# Designing a minibinder against a bacterial YgjP-like metallopeptidase domain

The binder covers a patch of this YgjP-like metallopeptidase domain-containing protein where a helix runs beside a short strand. The helix offers nonpolar side chains interspersed with glutamates, while the strand and the loop entering it present two arginines and a phenylalanine. The binder has 63 residues, arranged as two helices joined by a loop.

Target sequence: MKVKENNEPPVVQLLNNEIVLRVPDGADLETRRSVLQDWYHLQLEMVIPPLITKWESILNVSVRRFSIRSMKTRWGSCTPKTRSIRFNLELVKRAPECLEYIVVHELVHLLEASHNSKFKTLMDRFYPKWKFYRKELRSLPIKA

Starting binder: MSRKERIRKELEEIFEEQKAIKHLLRKAEKLAEEFSEEWDAITKILRHLGMIMYEVQTMIRSL

This is the structural model for those sequences.
Amino acid sequence: MKVKENNEPPVVQLLNNEIVLRVPDGADLETRRSVLQDWYHLQLEMVIPPLITKWESILNVSVRRFSIRSMKTRWGSCTPKTRSIRFNLELVKRAPECLEYIVVHELVHLLEASHNSKFKTLMDRFYPKWKFYRKELRSLPIKA
Amino acid sequence: MSRKERIRKELEEIFEEQKAIKHLLRKAEKLAEEFSEEWDAITKILRHLGMIMYEVQTMIRSL
């Protein structure tokens, strides 16, 4: 992560696979961390809606709400009664296919609450490489 | 300044305004009773705004 100081409003840019953080002149570490966390949150707020819309249509389900949280033990969760889905903020650091896998996984829970054979059949049909991405996500630590 | 650079700067201003609008929508969302008609409407607007912001940022990156 590279930090550039100037008098312009804070901004984060992705250049050559590096994140460039623009902060107010003299910004301390906590301000830099806050700007970066806000940027991560914003990225997921932008990329998750199109994915949800895509998979709502494909799976014929409806998501009433999603939220983005730092989560310690899960990549996502689904509350079927309210059709609410929570995504782990750390997904912003993972491959787009891993994020899409989690979107599909949580939306399929609107059809099947448990990880039974029907759930796995739906995953095999709609996101065939899901076991690969599940393994990828298990092999990477969730930030503490 | 080139035409593309001028367009990019205008889109960057739009993106900043979209962030401000998002912030205001989140404040309005907190005032609404969860799962009320108002809450549902604001939540849908926030979701659409996210999609539009994605398109604007994508175009900025391409210029």
């Amino acid at each position: 992560m590279k930090v550039k100081e100037n008098n312009e409003p804070p901004v984060v840019q992705l250049l050559n696979n590096e994140i460039v953080l623009r902060v107010p002149d003299g910004a301390d570490l906590e301000t830099r961390r806050s700007v970066l966390q806000d940027w991560y949150h914003l990225q997921l707020e932008m990329v998750i809606p199109p994915l949800i819309t895509k998979w709502e249509s494909i799976l014929n389900v409806s998501v009433r709400r999603f939220s983005i949280r730092s989560m310690k033990t899960r990549w996502g969760s689904c509350t079927p009664k309210t059709r609410s889905i929570r995504f782990n903020l750390e997904l912003v650091k993972r491959a787009p296919e891993c994020l899409e896998y989690i979107v599909v996984h949580e939306l399929v829970h609107l059809l099947e609450a448990s990880h039974n054979s029907k759930f796995k059949t739906l995953m095999d049909r709609f996101y065939p490489k899901w076991k690969f991405y599940r393994k990828e996500l298990r092999s990477l630590p969730i930030k503490a | 300044m080139s035409r593309k650079e001028r367009i990019r700067k205008e889109l960057e201003e739009i993106f900043e305004e979209q962030k401000a609008i998002k912030h205001l929508l989140r404040k309005a969302e907190k005032l609404a009773e969860e799962f009320s008609e108002e809450w549902d409407a604001i939540t849908k607007i926030l979701r659409h705004l996210g999609m539009i912001m994605y398109e604007v940022q994508t175009m900025i990156r391409s210029l």

The structures and binding effects described here may be plausible, but all are computed rather than measured. Each step mutates the running best and is compared with it.

## Step 1: R26K and L46Y

The pair gives a better predicted binder and becomes the running best. On the second helix, L46 had no steady contact, whereas Y46 lies against target E45 and F66 and hydrogen-bonds to E45. On the first, K26 gives up the arginine's salt bridge to E45 and only grazes it and target H41. Tyrosine's reach and hydroxyl may explain the gain, but neither mutation is tested alone.

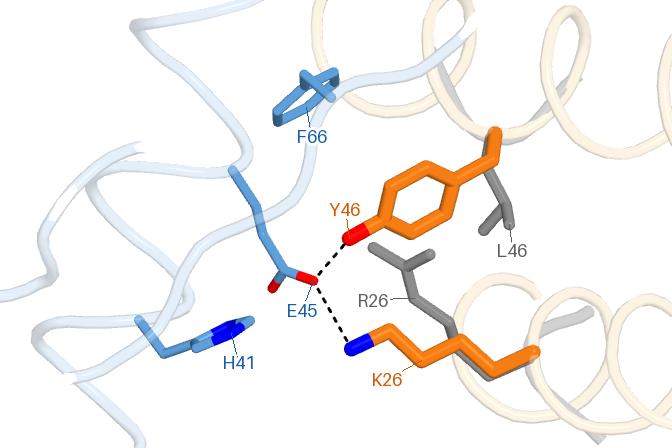
R26K and L46Y, with old side chains in gray, new ones in orange and target H41, E45 and F66 in blue. Here and below, any dashes link polar atoms that lie close in one sampled model; only those that persist from model to model count as bonds in the text.

## Step 2: E29R

This mutation is expected to hurt. E29, on the first helix, forms a salt bridge with target R65, and arginine finds no lasting partner. Placing like charges together probably contributes, and binder Y46 and R47 also lose contact with target F66.

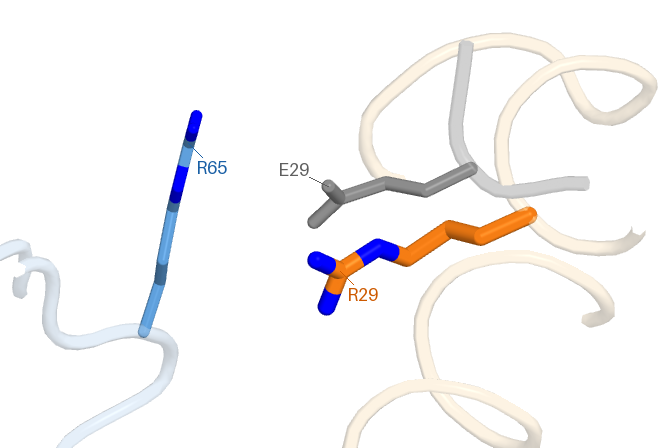
E29R beside target R65.

## Step 3: H48N

The score is essentially unchanged, and the running best keeps H48. Neither side chain at this second-helix position steadily touches the target. Binder Y46 and M51 lose contact with target F66 and T53, respectively, at little apparent cost.

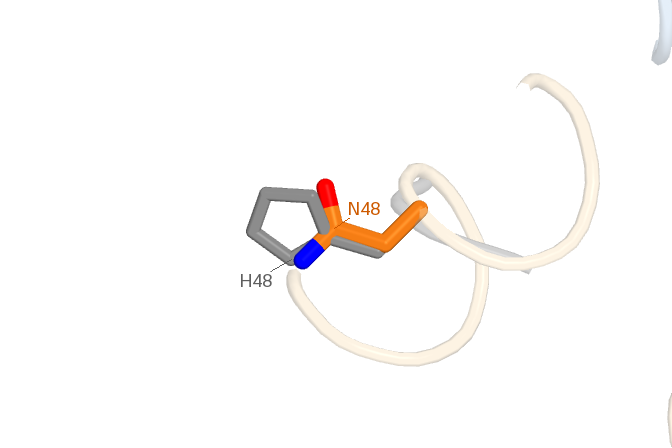
H48N, with no target residue near enough to draw.

## Step 4: F15M

Methionine here is a predicted loss. F15 rests on target L42 and M46 from the first helix, while M15 only brushes M46. A flexible chain seems to cover this nonpolar patch less well than a broad ring.

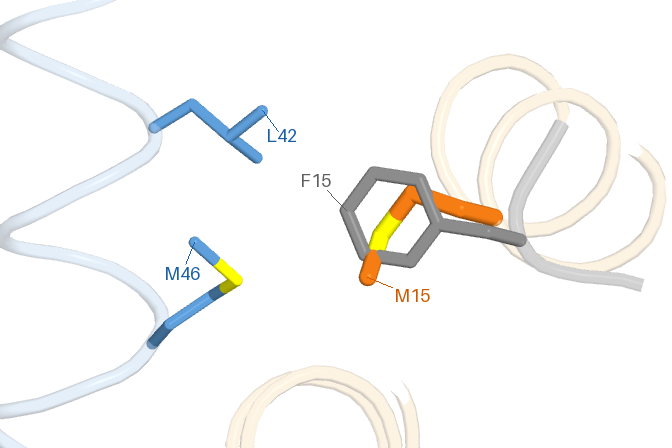
F15M against target L42 and M46.

## Step 5: F15H and E29M

Together these are inferior by the score. The smaller, more polar histidine ring hardly reaches target L42 and M46, and methionine cannot keep the salt bridge to target R65. Either change could be responsible.

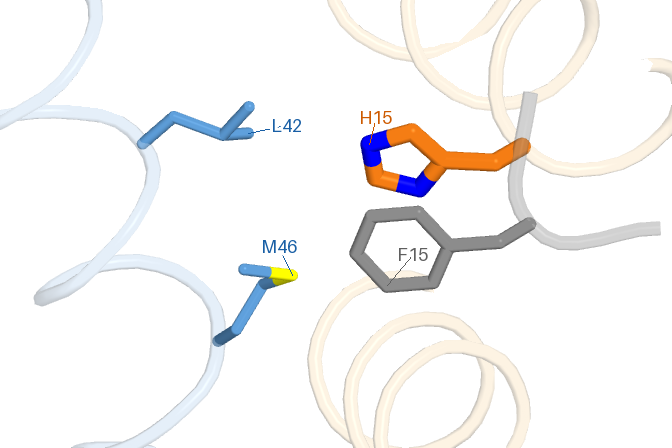
F15H near target L42 and M46.

## Step 6: R47E

The predicted loss is large. From the second helix, R47 lies along target P49, I52 and F66 and pairs its charge with E56. Glutamate would shorten that reach and put one acid near another, although the variant has no reliable pose to confirm this.

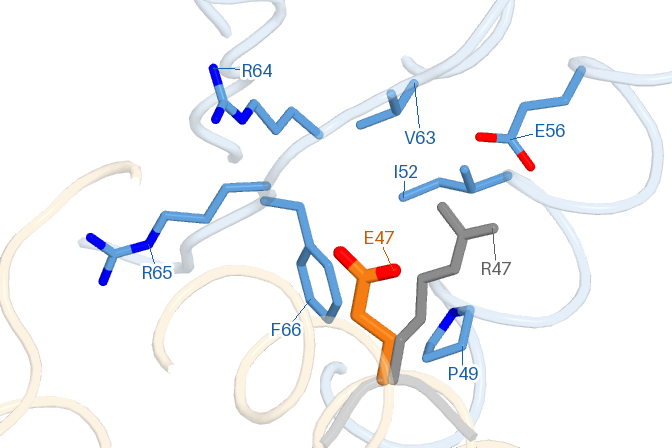
R47E overlaid on the earlier pose, with target P49, I52, E56 and F66 among the residues shown.

## Step 7: E29Y

Tyrosine makes a far poorer predicted binder. It removes the charge that pairs with target R65, and its placement is uncertain. All three replacements of E29 have lost ground, one in a double mutant, but the missing salt bridge alone does not explain why this one loses so much.

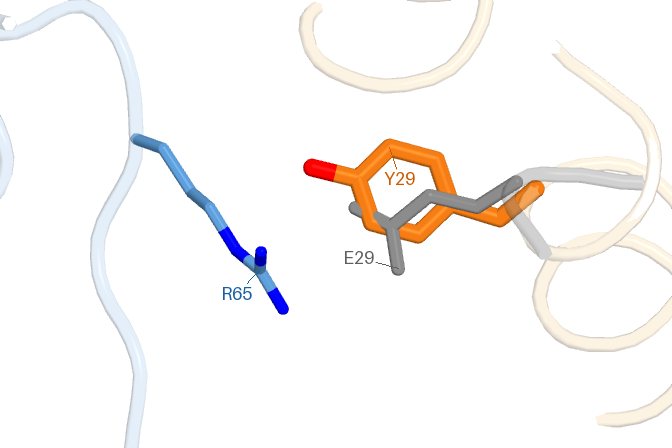
E29Y near target R65.

## Step 8: K19E

This charge reversal is expected to hurt badly. K19, on the first helix, touches target L42, presumably through its hydrocarbon stem, and glutamate loses that contact. Binder K22 and Y46 also stop resting on target E45, and Y46 leaves F66. An added negative charge near E45 may unsettle the area.

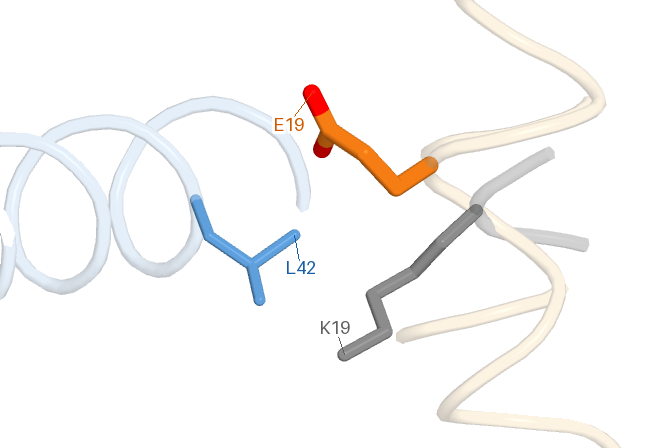
K19E beside target L42.

## Step 9: R47M

The variant is far inferior by the score and cannot be placed with confidence. Methionine could offer a nonpolar chain to target P49, I52 and F66, but no salt bridge to E56. Together with R47E, this suggests that the position needs its positive, hydrogen-bonding tip.

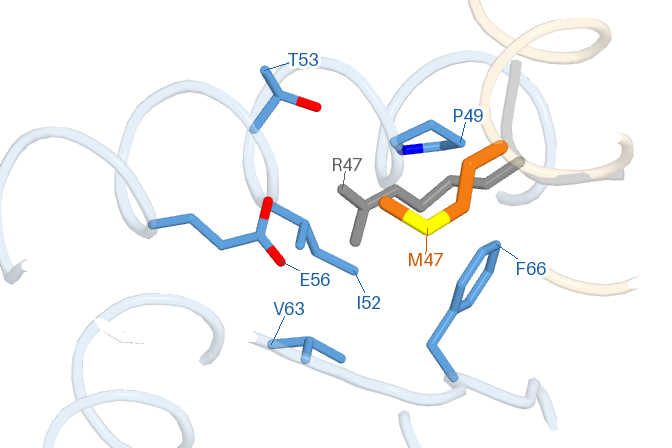
R47M overlaid on the earlier pose, with target P49, I52, T53, E56, V63 and F66.

## Step 10: G50L

Leucine brings a predicted gain and joins the running best. Glycine, midway along the second helix, only skims the target, while L50 settles against target E45, P49 and F66. It probably fills a gap, and leucine also favors a helix more than glycine does. Binder R61 gains a hydrogen bond to target Q43. The E29 salt bridge to target R65 disappears, so that pairing is evidently not indispensable.

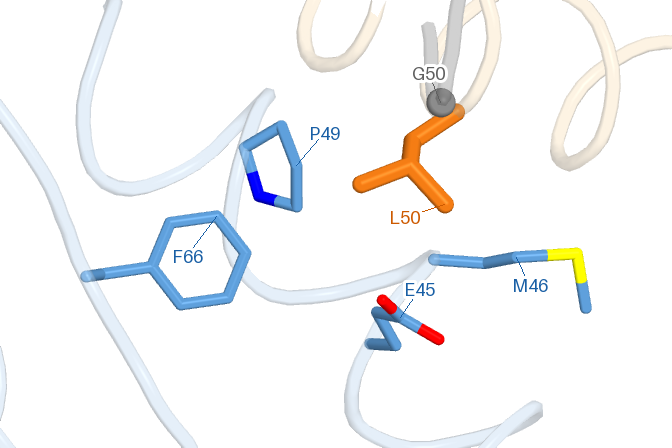
G50L among target E45, M46, P49 and F66.

## Step 11: E34D and F35V

These two loop mutations are expected to hurt. E34 now forms a salt bridge with target R65, which the shorter aspartate scarcely reaches. F35 sits on target R64 and T82 and makes a backbone hydrogen bond to R64, while valine keeps only a glancing contact with R64. Lost reach is a likely cause, though the two effects cannot be separated.

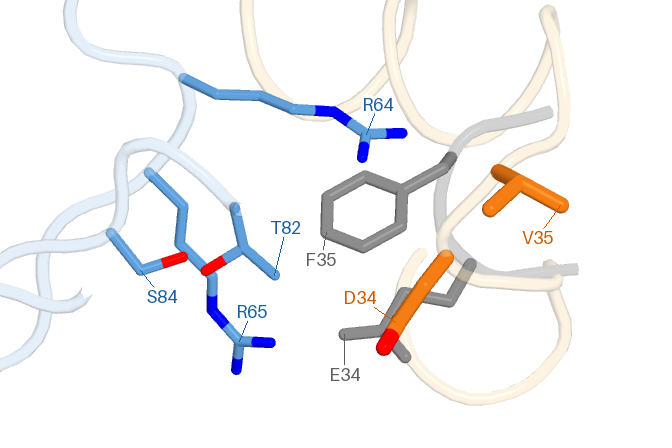
E34D and F35V near target R64, R65, T82 and S84.

## Step 12: R61L

The result is a much poorer predicted binder, with no dependable pose. Near the end of the second helix, R61 touches target L14 and hydrogen-bonds to Q43. Leucine cannot make that bond, but this comparison does not establish why the drop is so large.

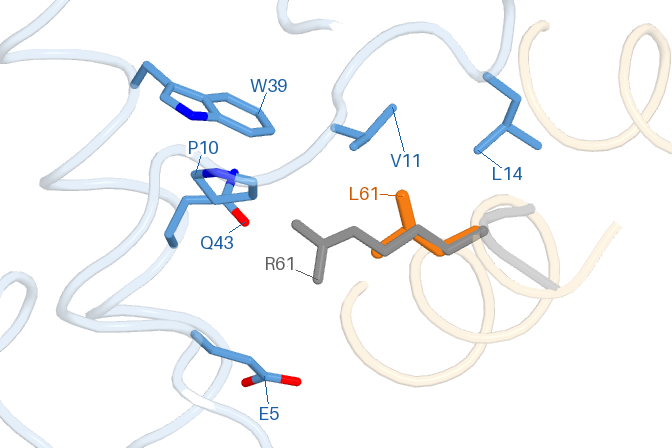
R61L overlaid on the earlier pose, near target L14, W39 and Q43.

## Step 13: L63E

A large predicted loss follows. L63 is the binder's last residue and has no steady target contact, and the variant's placement is doubtful. The contacts offer no explanation.

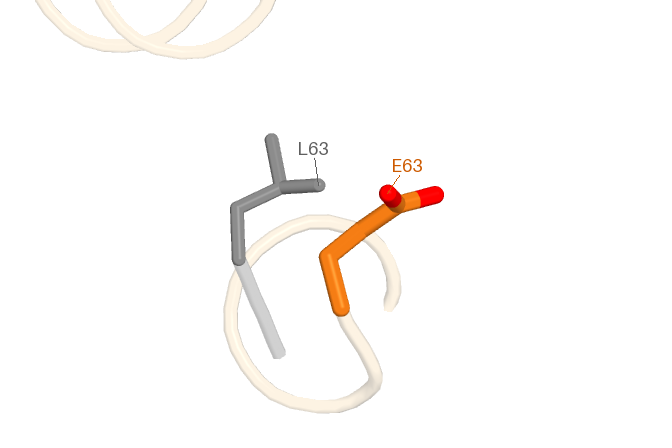
L63E, with no target residue close enough to show.

## Step 14: Y54L

By the score, leucine is far inferior. Y54 covers target M46 and V47 from the second helix. A smaller side chain may leave that nonpolar surface poorly covered, but the variant yields no trustworthy pose to check.

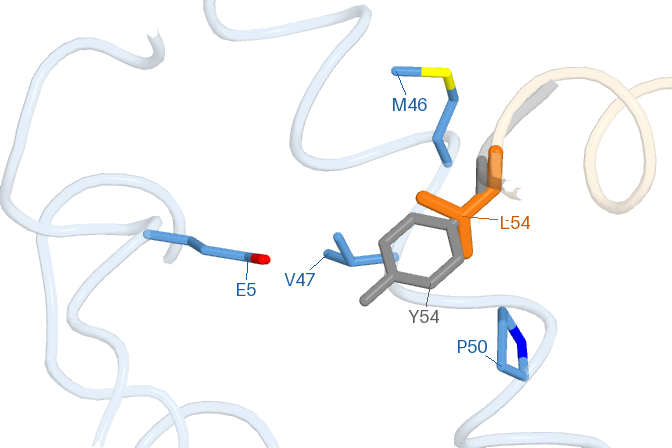
Y54L overlaid on the earlier pose, with target E5, M46, V47 and P50.

## Step 15: E12D

This shortening is expected to hurt greatly. E12, on the first helix, has no lasting target contact, and the variant's pose is unresolved. Aspartate is less favorable in helices, but the interface does not account for the result.

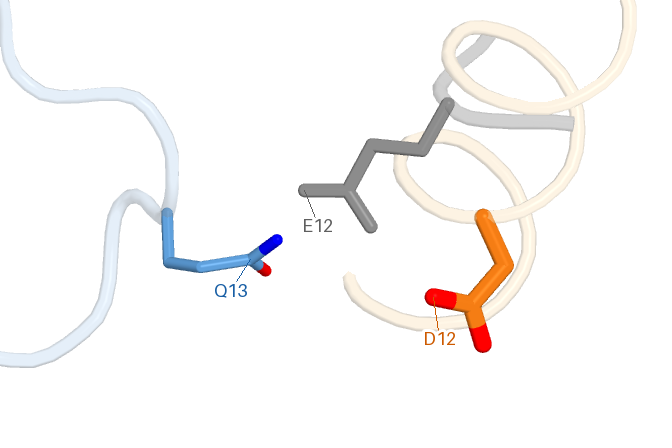
E12D overlaid on the earlier pose, near target Q13.

## Step 16: E37P

Proline is expected to help and is carried into the running best. Neither residue has a steady target contact, yet binder K22 regains its packing on target E45, and binder W39 now rests on target R64. Position 37 is at the start of the second helix, where proline often fits well, so it may steady the turn out of the loop.

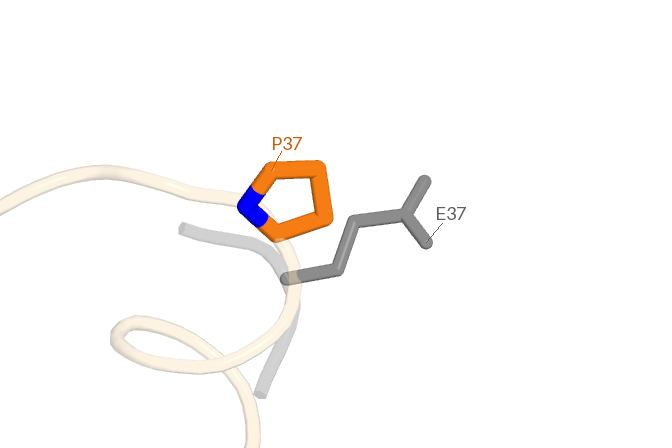
E37P, with no target residue within drawing distance.

## Step 17: L50F

The larger side chain gives a steep predicted loss. Phenylalanine touches the same target residues as leucine: E45, P49 and F66. However, binder Y46 loses its hydrogen bond and packing with E45, and binder K22 loses packing there too. The ring seems to crowd a space that glycine underfills and leucine fits.

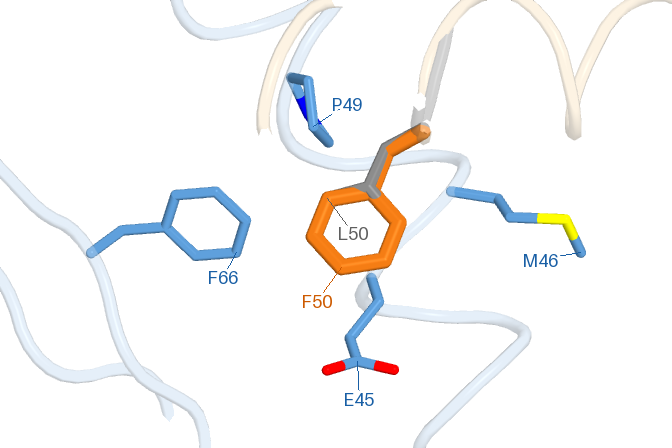
L50F among target E45, M46, P49 and F66.

## Step 18: I14V and R61L

This pair is about level by the score, so the running best stays. Binder position 14, on the first helix, has no steady contact either way. L61 trades the hydrogen bond to target Q43 for packing on target L14. R61L fared far worse in step 12, but both I14V and P37 are present now, so neither can be credited with the difference.

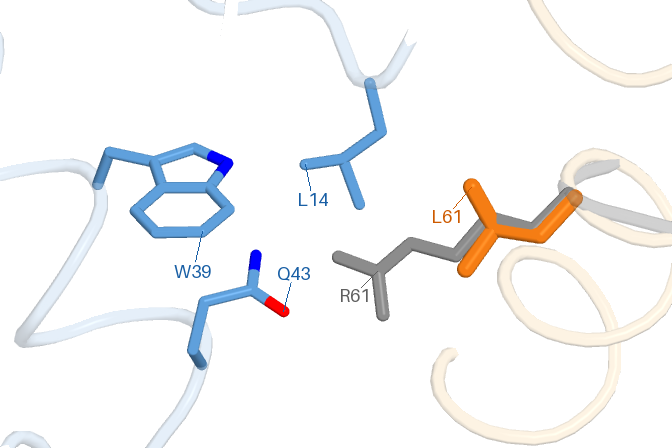
R61L near target L14, W39 and Q43.

## Step 19: F35L

Leucine makes a poorer predicted binder. It still touches target R64 and T82 but loses the backbone hydrogen bond to R64. Target R65 exchanges its salt bridge with binder E34 for one with E29 and comes close to the like-charged binder K26. As in step 11, the full ring may be needed to position the loop.

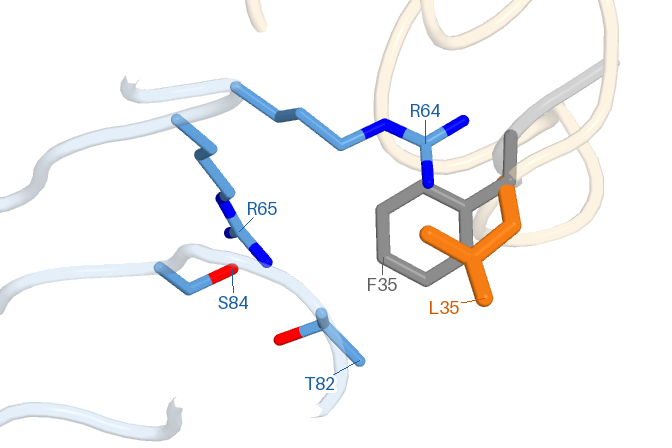
F35L beside target R64, R65, T82 and S84.

## The resulting design

The overall best is the design from step 16, carrying R26K, E37P, L46Y and G50L. It is a far better predicted binder than the start, with a confidently modelled interface.

Final binder: MSRKERIRKELEEIFEEQKAIKHLLKKAEKLAEEFSPEWDAITKIYRHLLMIMYEVQTMIRSL

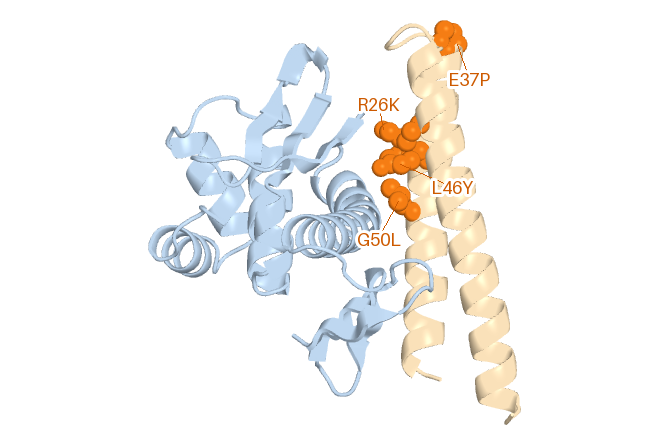
The final complex, with the target in pale blue, the binder in pale orange and the side chains that differ from the start as orange spheres.

## What this target wants from a binder

The predictions favor broad aromatic side chains over the target's nonpolar helix surface: binder F15 on L42 and M46, and binder Y54 on M46 and V47. Between target E45, P49 and F66, they favor leucine at binder position 50 over both glycine and phenylalanine. Neighboring binder Y46 supplies a ring and a hydrogen bond for E45, though its benefit is seen only together with R26K.

Long, positive side chains suit the acidic side of that helix. Binder R47 reaches target E56, K22 pairs with target E45, and K19 lies on target L42. The target's arginines take the opposite charge, with binder E34 at R65 and D40 at R64, supported by the rings of binder F35 and W39. Proline at binder position 37 is favored, perhaps for the backbone shape it sets, while the need for R61 depends on context.

The predictions argue against shrinking the aromatic contacts, overfilling position 50, removing the charge of R47, reversing that of K19 or replacing E29. They also warn against assuming that residues without target contacts are free to change, since E12D and L63E both bring large predicted losses.